# Fitting a nanobody to a Sphingomonadaceae nuclease

How do you grip a surface made mostly of loops, with a little helix, where hydrophobic side chains lie among arginines and exposed peptide backbone? Burying the hydrophobic groups is favorable, but any polar group covered along with them loses its water and needs a new partner. That is the problem posed by this site on a Sphingomonadaceae nuclease, and our binder is a 120-residue nanobody.

Target, possibly one domain of the full protein: MAVAALAPSPGEGASDISCSSIFVVDGDTFRCDGKRIRLQGIDAPELDGHCRPGRQCTPGDPIASTDNLEGLMARGTTRCNQTDTDRYGRIVARCTSKGVDLSCEQVRSGHAVLRYAPISC

Starting nanobody: QVQLQESGGGLVQPGGSLRLSCTASESISIIFIMGWYRQISGKERELVARIFIATDRTDYSDSVKGRFTITRDNTKNTVYLQMNSLKRGDTAVYYCNANVVRGGELYEIWGQGTQVTVSS

Backbone model:
Amino acid sequence: MAVAALAPSPGEGASDISCSSIFVVDGDTFRCDGKRIRLQGIDAPELDGHCRPGRQCTPGDPIASTDNLEGLMARGTTRCNQTDTDRYGRIVARCTSKGVDLSCEQVRSGHAVLRYAPISC
Amino acid sequence: QVQLQESGGGLVQPGGSLRLSCTASESISIIFIMGWYRQISGKERELVARIFIATDRTDYSDSVKGRFTITRDNTKNTVYLQMNSLKRGDTAVYYCNANVVRGGELYEIWGQGTQVTVSS
């Protein structure tokens, strides 16, 4: 079990999901103990360039976006509250790590854009 | 409510230049991103250029790289789009766009649009 040295996370005790093992897939998606989680409300550049023909891809550097999310999540325990299940059955969630909302910070730092509807920050 | 005011559109010949500006109406919101999208007649709205306020990082669509430049003026909540070497294919309505935080909510806002027409 990979256990980081821990300060308490904000929102302790209220989270639906607490992640022991994290694997970052790209700038808006990670695996939490094997379960795939999509960060609510944002769209990040894709590592493998999956854009539908005839649509503009999310511009930006997908490697930098992925690395930024990895860095945020390495700082402390990630806790998530599921907000939705997408049409493919994937968990959609608001997640924090060391008091930082991951959706908000990915947008603020230039590694994702807001998509769909407003989100709390 | 934050509002975006665009200016600078118009008619120009191929090879010409225009400068668009966009100003956010108030300073109490935190602005994360400002930029420009365009809608070419019969097509979906597409990103042209944007700037991330915290880092000054910019994104450009491939169709405008090397010809268009986005800059900002921190003191005025204003971004500019310098459009050089304009082509007939750049004809579109250009919309200012921002991602802003106000009242604890991150949301997207749009200007009303300004027409750019490149015609000989």

Every structure here is computed, and the effect of each replacement is predicted rather than measured. Residues are numbered sequentially along each chain, not by an antibody scheme. Replacements are always in the binder. Each mutant is made from, and compared with, the baseline, meaning the best design so far.

## CDR3 and CDR1 against the helix

Problem: What happens with L106I, in CDR3?

Solution: It comes out far behind in the prediction. Binder L106 nestles among target V107, L114, I119 and C121 and forms a backbone-to-backbone hydrogen bond with I119, whereas the mutant cannot be placed reliably. Isoleucine is just as hydrophobic but branches closer to the backbone, so shape may matter here.

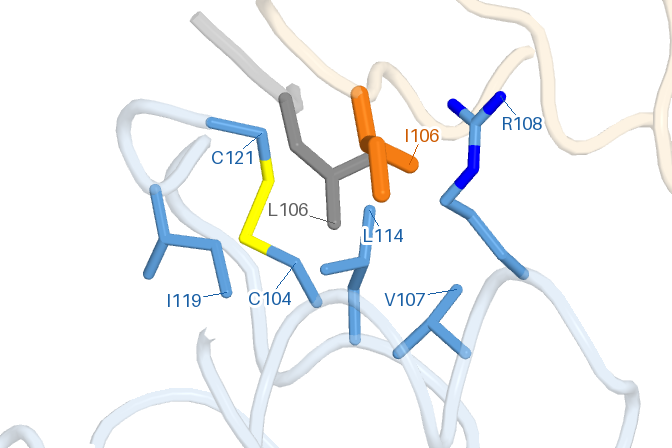
L106I near target V107, L114, I119 and C121, with the old side chain gray, the new one orange and target residues blue. Here and below, any dashes link polar atoms that lie close in one sampled model; the text follows the consensus of the predictions, so the two can differ.

Problem: How does F32I, in CDR1, fare?

Solution: The prediction puts it far behind. Binder F32 lies against V107 and R108 of the target helix, and with isoleucine the docking becomes uncertain. A flat ring can cover both a valine and an arginine's long stem, which a smaller, branched group plausibly cannot.

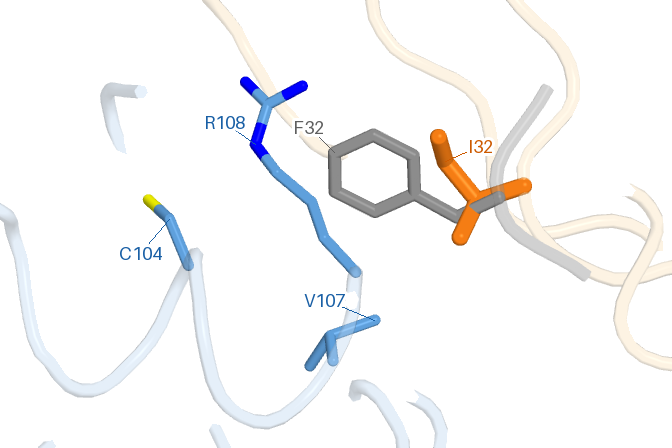
F32I beside target C104, V107 and R108.

Problem: And I33V, next door?

Solution: This mutant comes out ahead and becomes the baseline. Binder I33 rests on target V107 and V113, while valine, one carbon smaller, only grazes V113. Trimming may ease crowding, but the contacts alone do not explain the gain.

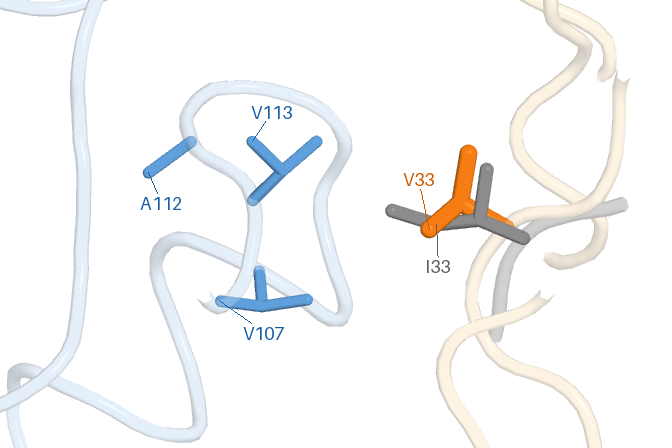
I33V with target V107, A112 and V113.

## CDR2 and the target backbone

Problem: What does R57H do in CDR2?

Solution: It falls behind in the prediction. Binder R57 hydrogen-bonds to the backbone of target G110, which histidine merely brushes. Histidine can donate a hydrogen bond too, but it probably lacks the reach.

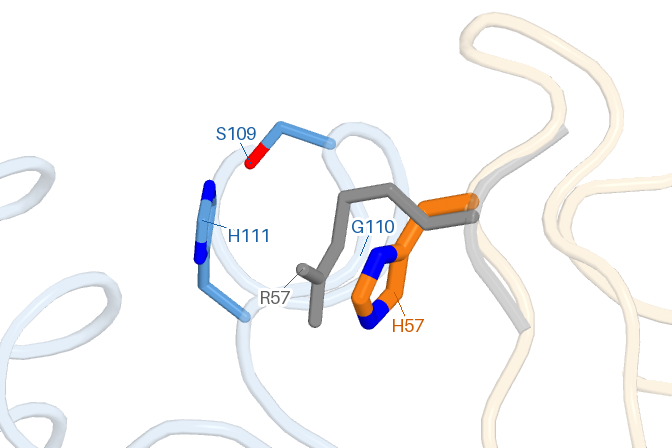
R57H near target S109, G110 and H111.

Problem: What about reversing a CDR2 charge with R50D?

Solution: The mutant comes out behind. Binder R50 hydrogen-bonds to the backbone of target P59 and leans on V113; aspartate keeps only a faint touch on V113. A short carboxylate cannot donate to a backbone carbonyl, which may account for the setback.

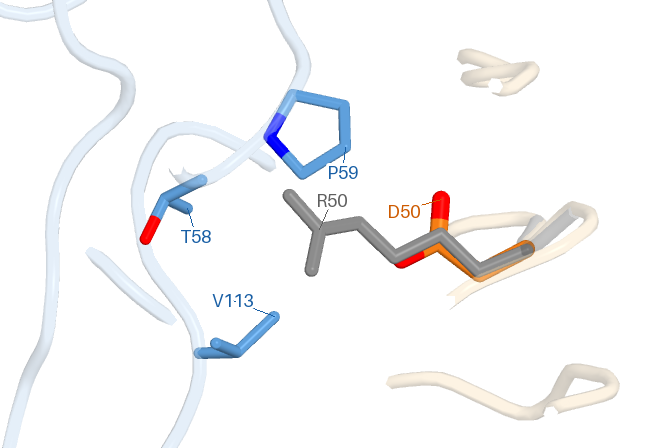
R50D with target T58, P59 and V113.

## Along CDR3

Problem: Does R102V, in CDR3, make a difference?

Solution: It comes out ahead in the prediction, so V102 joins V33 in the baseline. Neither arginine nor valine makes lasting contact with the target, leaving the gain unexplained by contacts. An effect on the loop's shape or charge is possible.

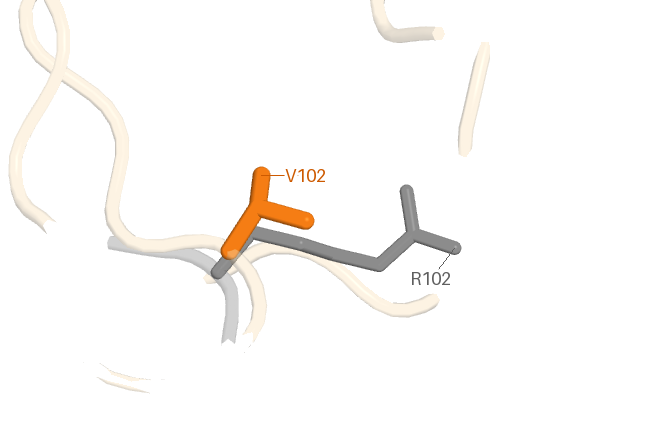
R102V, with no target residue close enough to be drawn.

Problem: What follows from Y107F, farther along CDR3?

Solution: The prediction is about level, and the baseline keeps tyrosine. Either ring sits against target P118. Aromatic faces pair well with proline, and the tyrosine hydroxyl appears to add little.

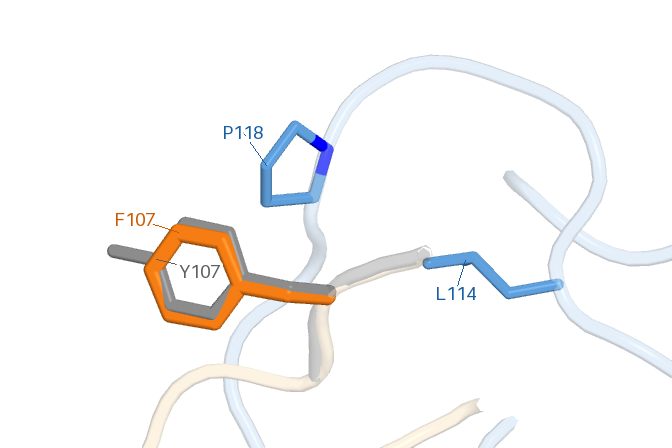
Y107F beside target L114 and P118.

## Across the face of CDR2

Problem: How does the CDR2 charge reversal D59R turn out?

Solution: It lands far behind. Binder D59 rests against target P59, whereas arginine meets target G60. Elsewhere, binder R50 and R57 lose their hydrogen bonds to the target backbone, and binder E46 leaves target Q56. Another positive charge near those arginines may push them out of position.

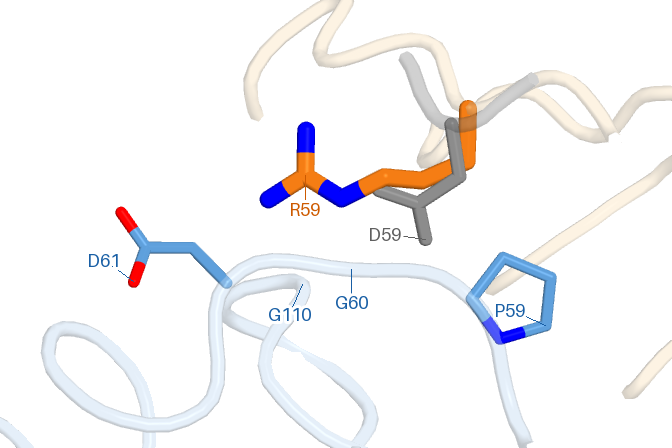
Binder D59R near target P59, G60, D61 and G110.

Problem: What does F52P do to this face?

Solution: The mutant roughly ties with the baseline and is not kept. Binder F52 covers target G110 and V113, while proline touches S109 instead. Binder R50, R57 and N99 also lose their hydrogen bonds to the target backbone. The contacts do not explain why so much loss costs so little, a warning against judging a design by its hydrogen bonds alone.

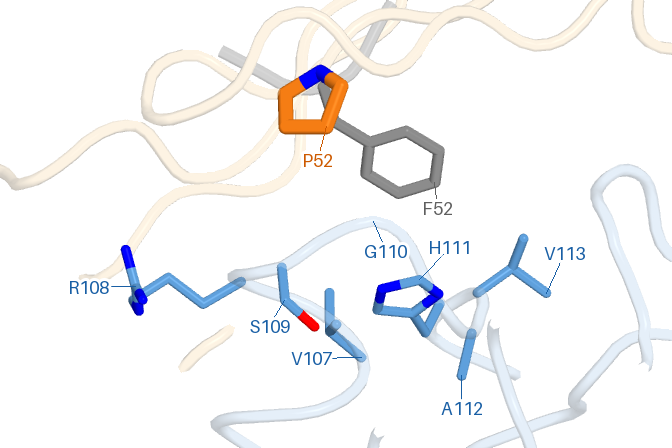
F52P alongside the target stretch from V107 to V113.

Problem: Where does T55V, also in CDR2, leave us?

Solution: It comes out ahead in the prediction, and V55 enters the baseline. Both residues lie against target S109. Valine has nearly threonine's shape, with a methyl for the hydroxyl, so it may be easier to shield from water. The gain comes even though binder E46 and L47 let go of target Q56 and binder R50 slips off target V113.

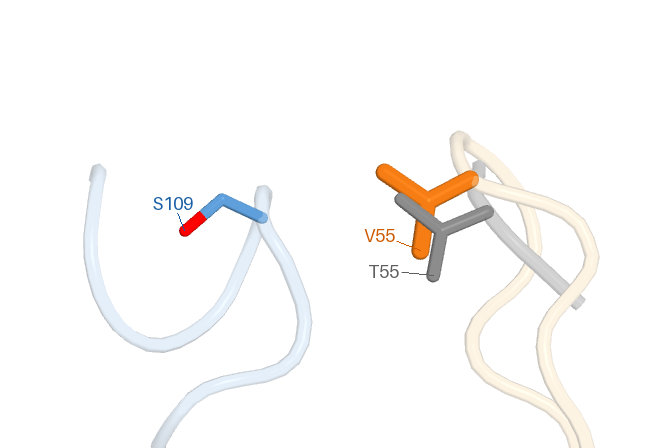
T55V next to target S109.

## The center of the site and its rim

Problem: How does L106I behave in the present baseline?

Solution: Again it comes out far behind. This time isoleucine is modelled against the same target residues as leucine, with the backbone bond to I119 intact. Elsewhere, binder E46 and L47 regain target Q56, binder V55 leaves target S109, and binder R50 comes close to the like charge of target R115. The local contacts do not explain the drop, though the altered branching may shift the whole binder unfavorably.

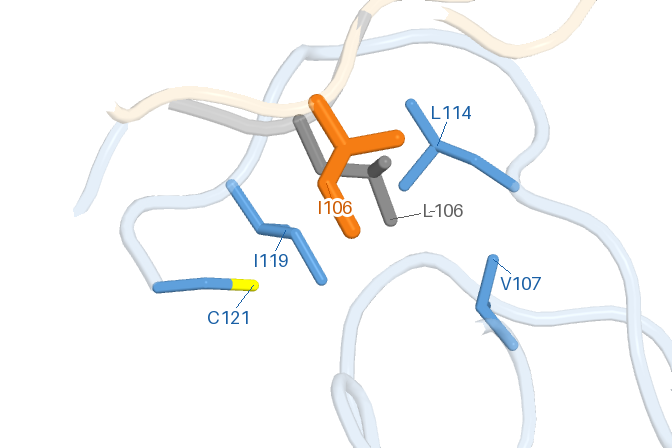
L106I among target V107, L114, I119 and C121.

Problem: What is the effect of F52E, in CDR2?

Solution: The prediction leaves it far behind. The binder's ring over target G110 and V113 is gone, and no dependable arrangement of the complex emerges. Since proline is tolerated here, the likelier trouble is a charge on a largely nonpolar patch, rather than the missing ring.

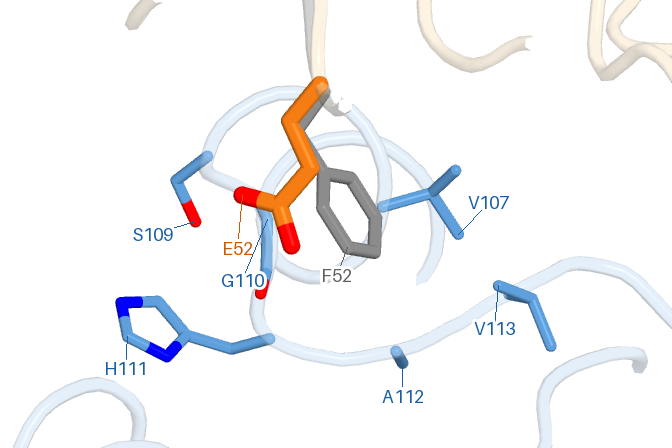
F52E laid onto the baseline's pose, near target V107, G110 and V113.

Problem: What about N99L, near the base of CDR3?

Solution: This mutant finishes far behind. Binder N99 touches target V107 and L114 and hydrogen-bonds to the L114 backbone; leucine keeps only the nonpolar contact with L114. Binder F52 also leaves target V113, while binder R50 settles against target P59. Leucine may cover a backbone group without giving it a partner, a cost even in hydrophobic surroundings.

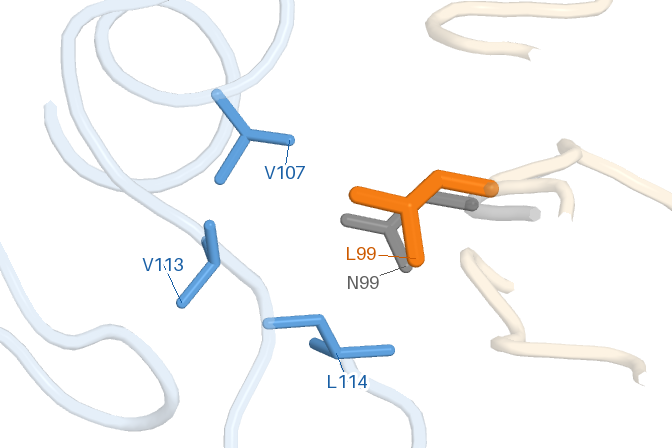
N99L with target V107, V113 and L114.

Problem: How does R57N compare, back in CDR2?

Solution: It comes out behind in the prediction. Arginine's hydrogen bond to the backbone of target G110 gives way to a glancing contact, although binder E46 and L47 recover target Q56. As with histidine, a shorter donor seems unable to span the gap.

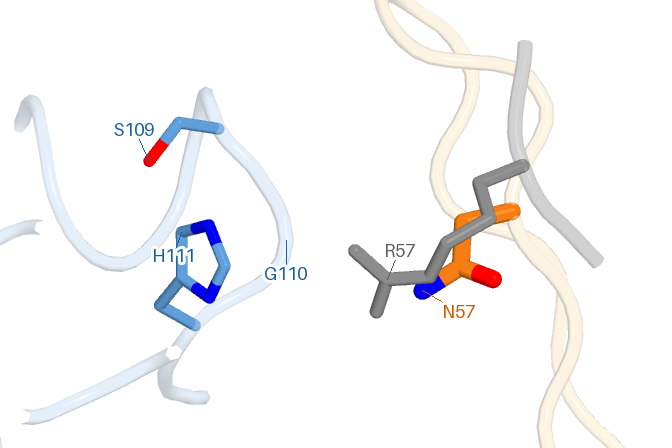
R57N near target S109, G110 and H111.

Problem: What does F32Q do in CDR1?

Solution: It trails far behind. The binder docks differently, trading the ring's contact with target V107 and R108 for a glutamine that meets V107, V113 and L114 and hydrogen-bonds to the L114 backbone. That new bond belongs to a less favored arrangement. Together with F32I, this suggests that the ring helps seat the binder on the helix.

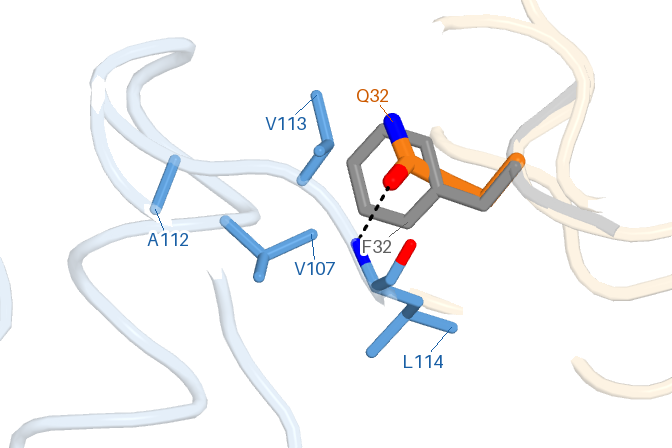
F32Q, with the old binder laid onto the new pose, near target V107, A112, V113 and L114.

Problem: How does L106R fare in CDR3?

Solution: The mutant comes out far behind. Leucine's hold on target V107, L114, I119 and C121 gives way to a complex too uncertain to interpret. Arginine probably misfits this hydrophobic pocket in both shape and charge.

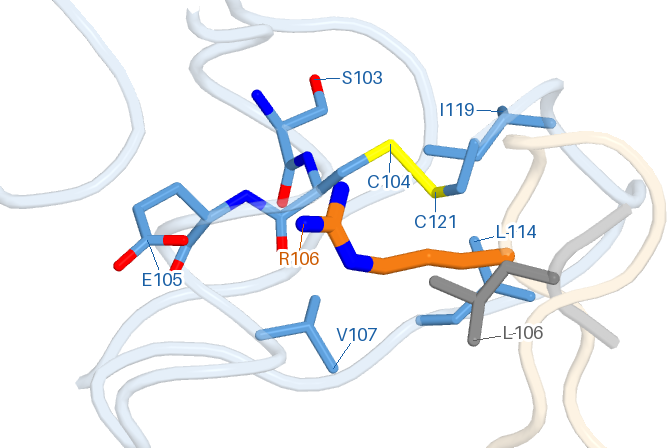
L106R laid onto the baseline's pose, among target C104, V107, L114, I119 and C121.

Problem: What comes of A54S, in CDR2?

Solution: It slips behind in the prediction. Alanine and serine both just skim target R108, so the contacts give no clear reason. The added hydroxyl gains no evident partner on the target.

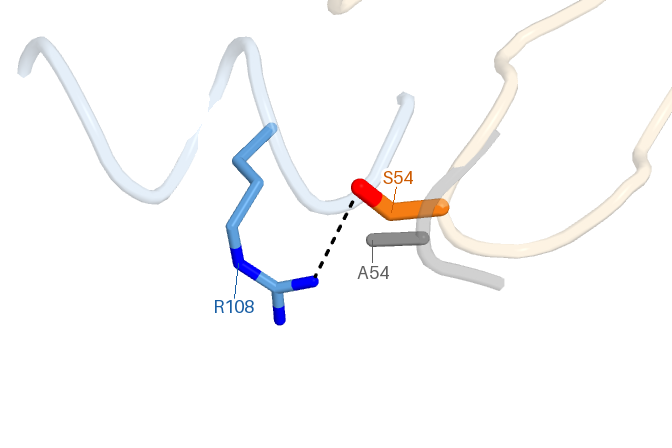
A54S beside target R108.

Problem: And what of L106Y, in CDR3?

Solution: The prediction places it far behind. Tyrosine keeps target V107, L114 and C121 and the backbone bond to I119, trades side-chain contact with I119 for C104, and adds a hydrogen bond to R108. Binder L47, D59 and N99 gain contacts too. However, binder G104 loses its backbone bond with target C121, and binder V55 leaves target S109. The larger ring may wedge the loop out of place, again pointing to a pocket that suits leucine's shape.

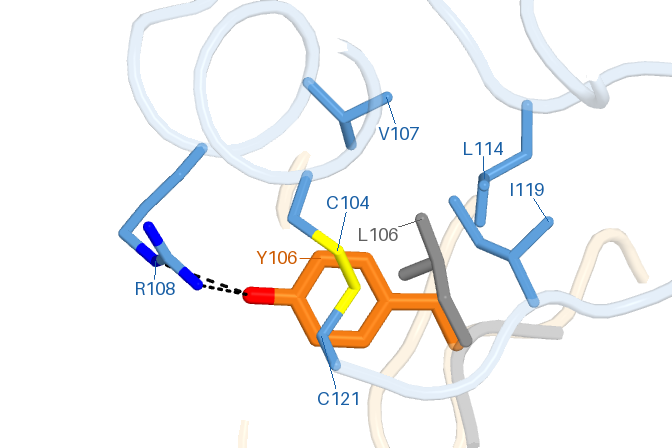
L106Y among target C104, V107, R108, L114, I119 and C121.

## The whole interface

The best design is I33V+T55V+R102V. It comes out far ahead of the starting nanobody in the prediction, with a confidently modelled interface, though whether it really binds is unknown.

Final nanobody: QVQLQESGGGLVQPGGSLRLSCTASESISIIFVMGWYRQISGKERELVARIFIAVDRTDYSDSVKGRFTITRDNTKNTVYLQMNSLKRGDTAVYYCNANVVVGGELYEIWGQGTQVTVSS

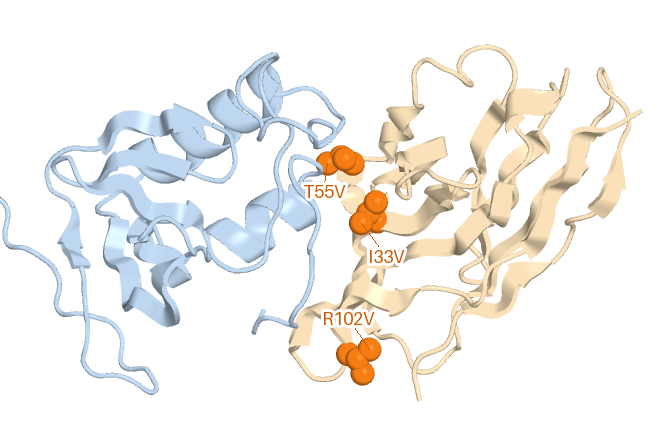
The final complex, with the target pale blue, the binder pale orange and side chains that differ from the start as orange spheres.

So what does this target want? The predictions favor a closely fitted hydrophobic center: leucine at binder position 106, among target V107, L114, I119 and C121, and phenylalanine at binder position 32, over target V107 and R108. Every alternative tried at either position falls far behind, even isoleucine.

Around that center, they favor partners for the target's backbone. Binder N99 serves target L114, and the long binder arginines R50 and R57 reach target P59 and G110, while binder G104 and L106 pair backbone to backbone with target C121 and I119. In the final model, binder Y37 also hydrogen-bonds to target R115 and binder E108 forms a salt bridge with it, though no mutant tests either.

Elsewhere on the binder, the predictions favor valine at 33, 55 and 102 and alanine over serine at 54. They accept tyrosine or phenylalanine at 107 and phenylalanine or proline at 52. They disfavor glutamate at 52, arginine at 59, leucine at 99, shorter substitutes for the arginines at 50 and 57, and new hydrogen bonds gained at the expense of the central fit.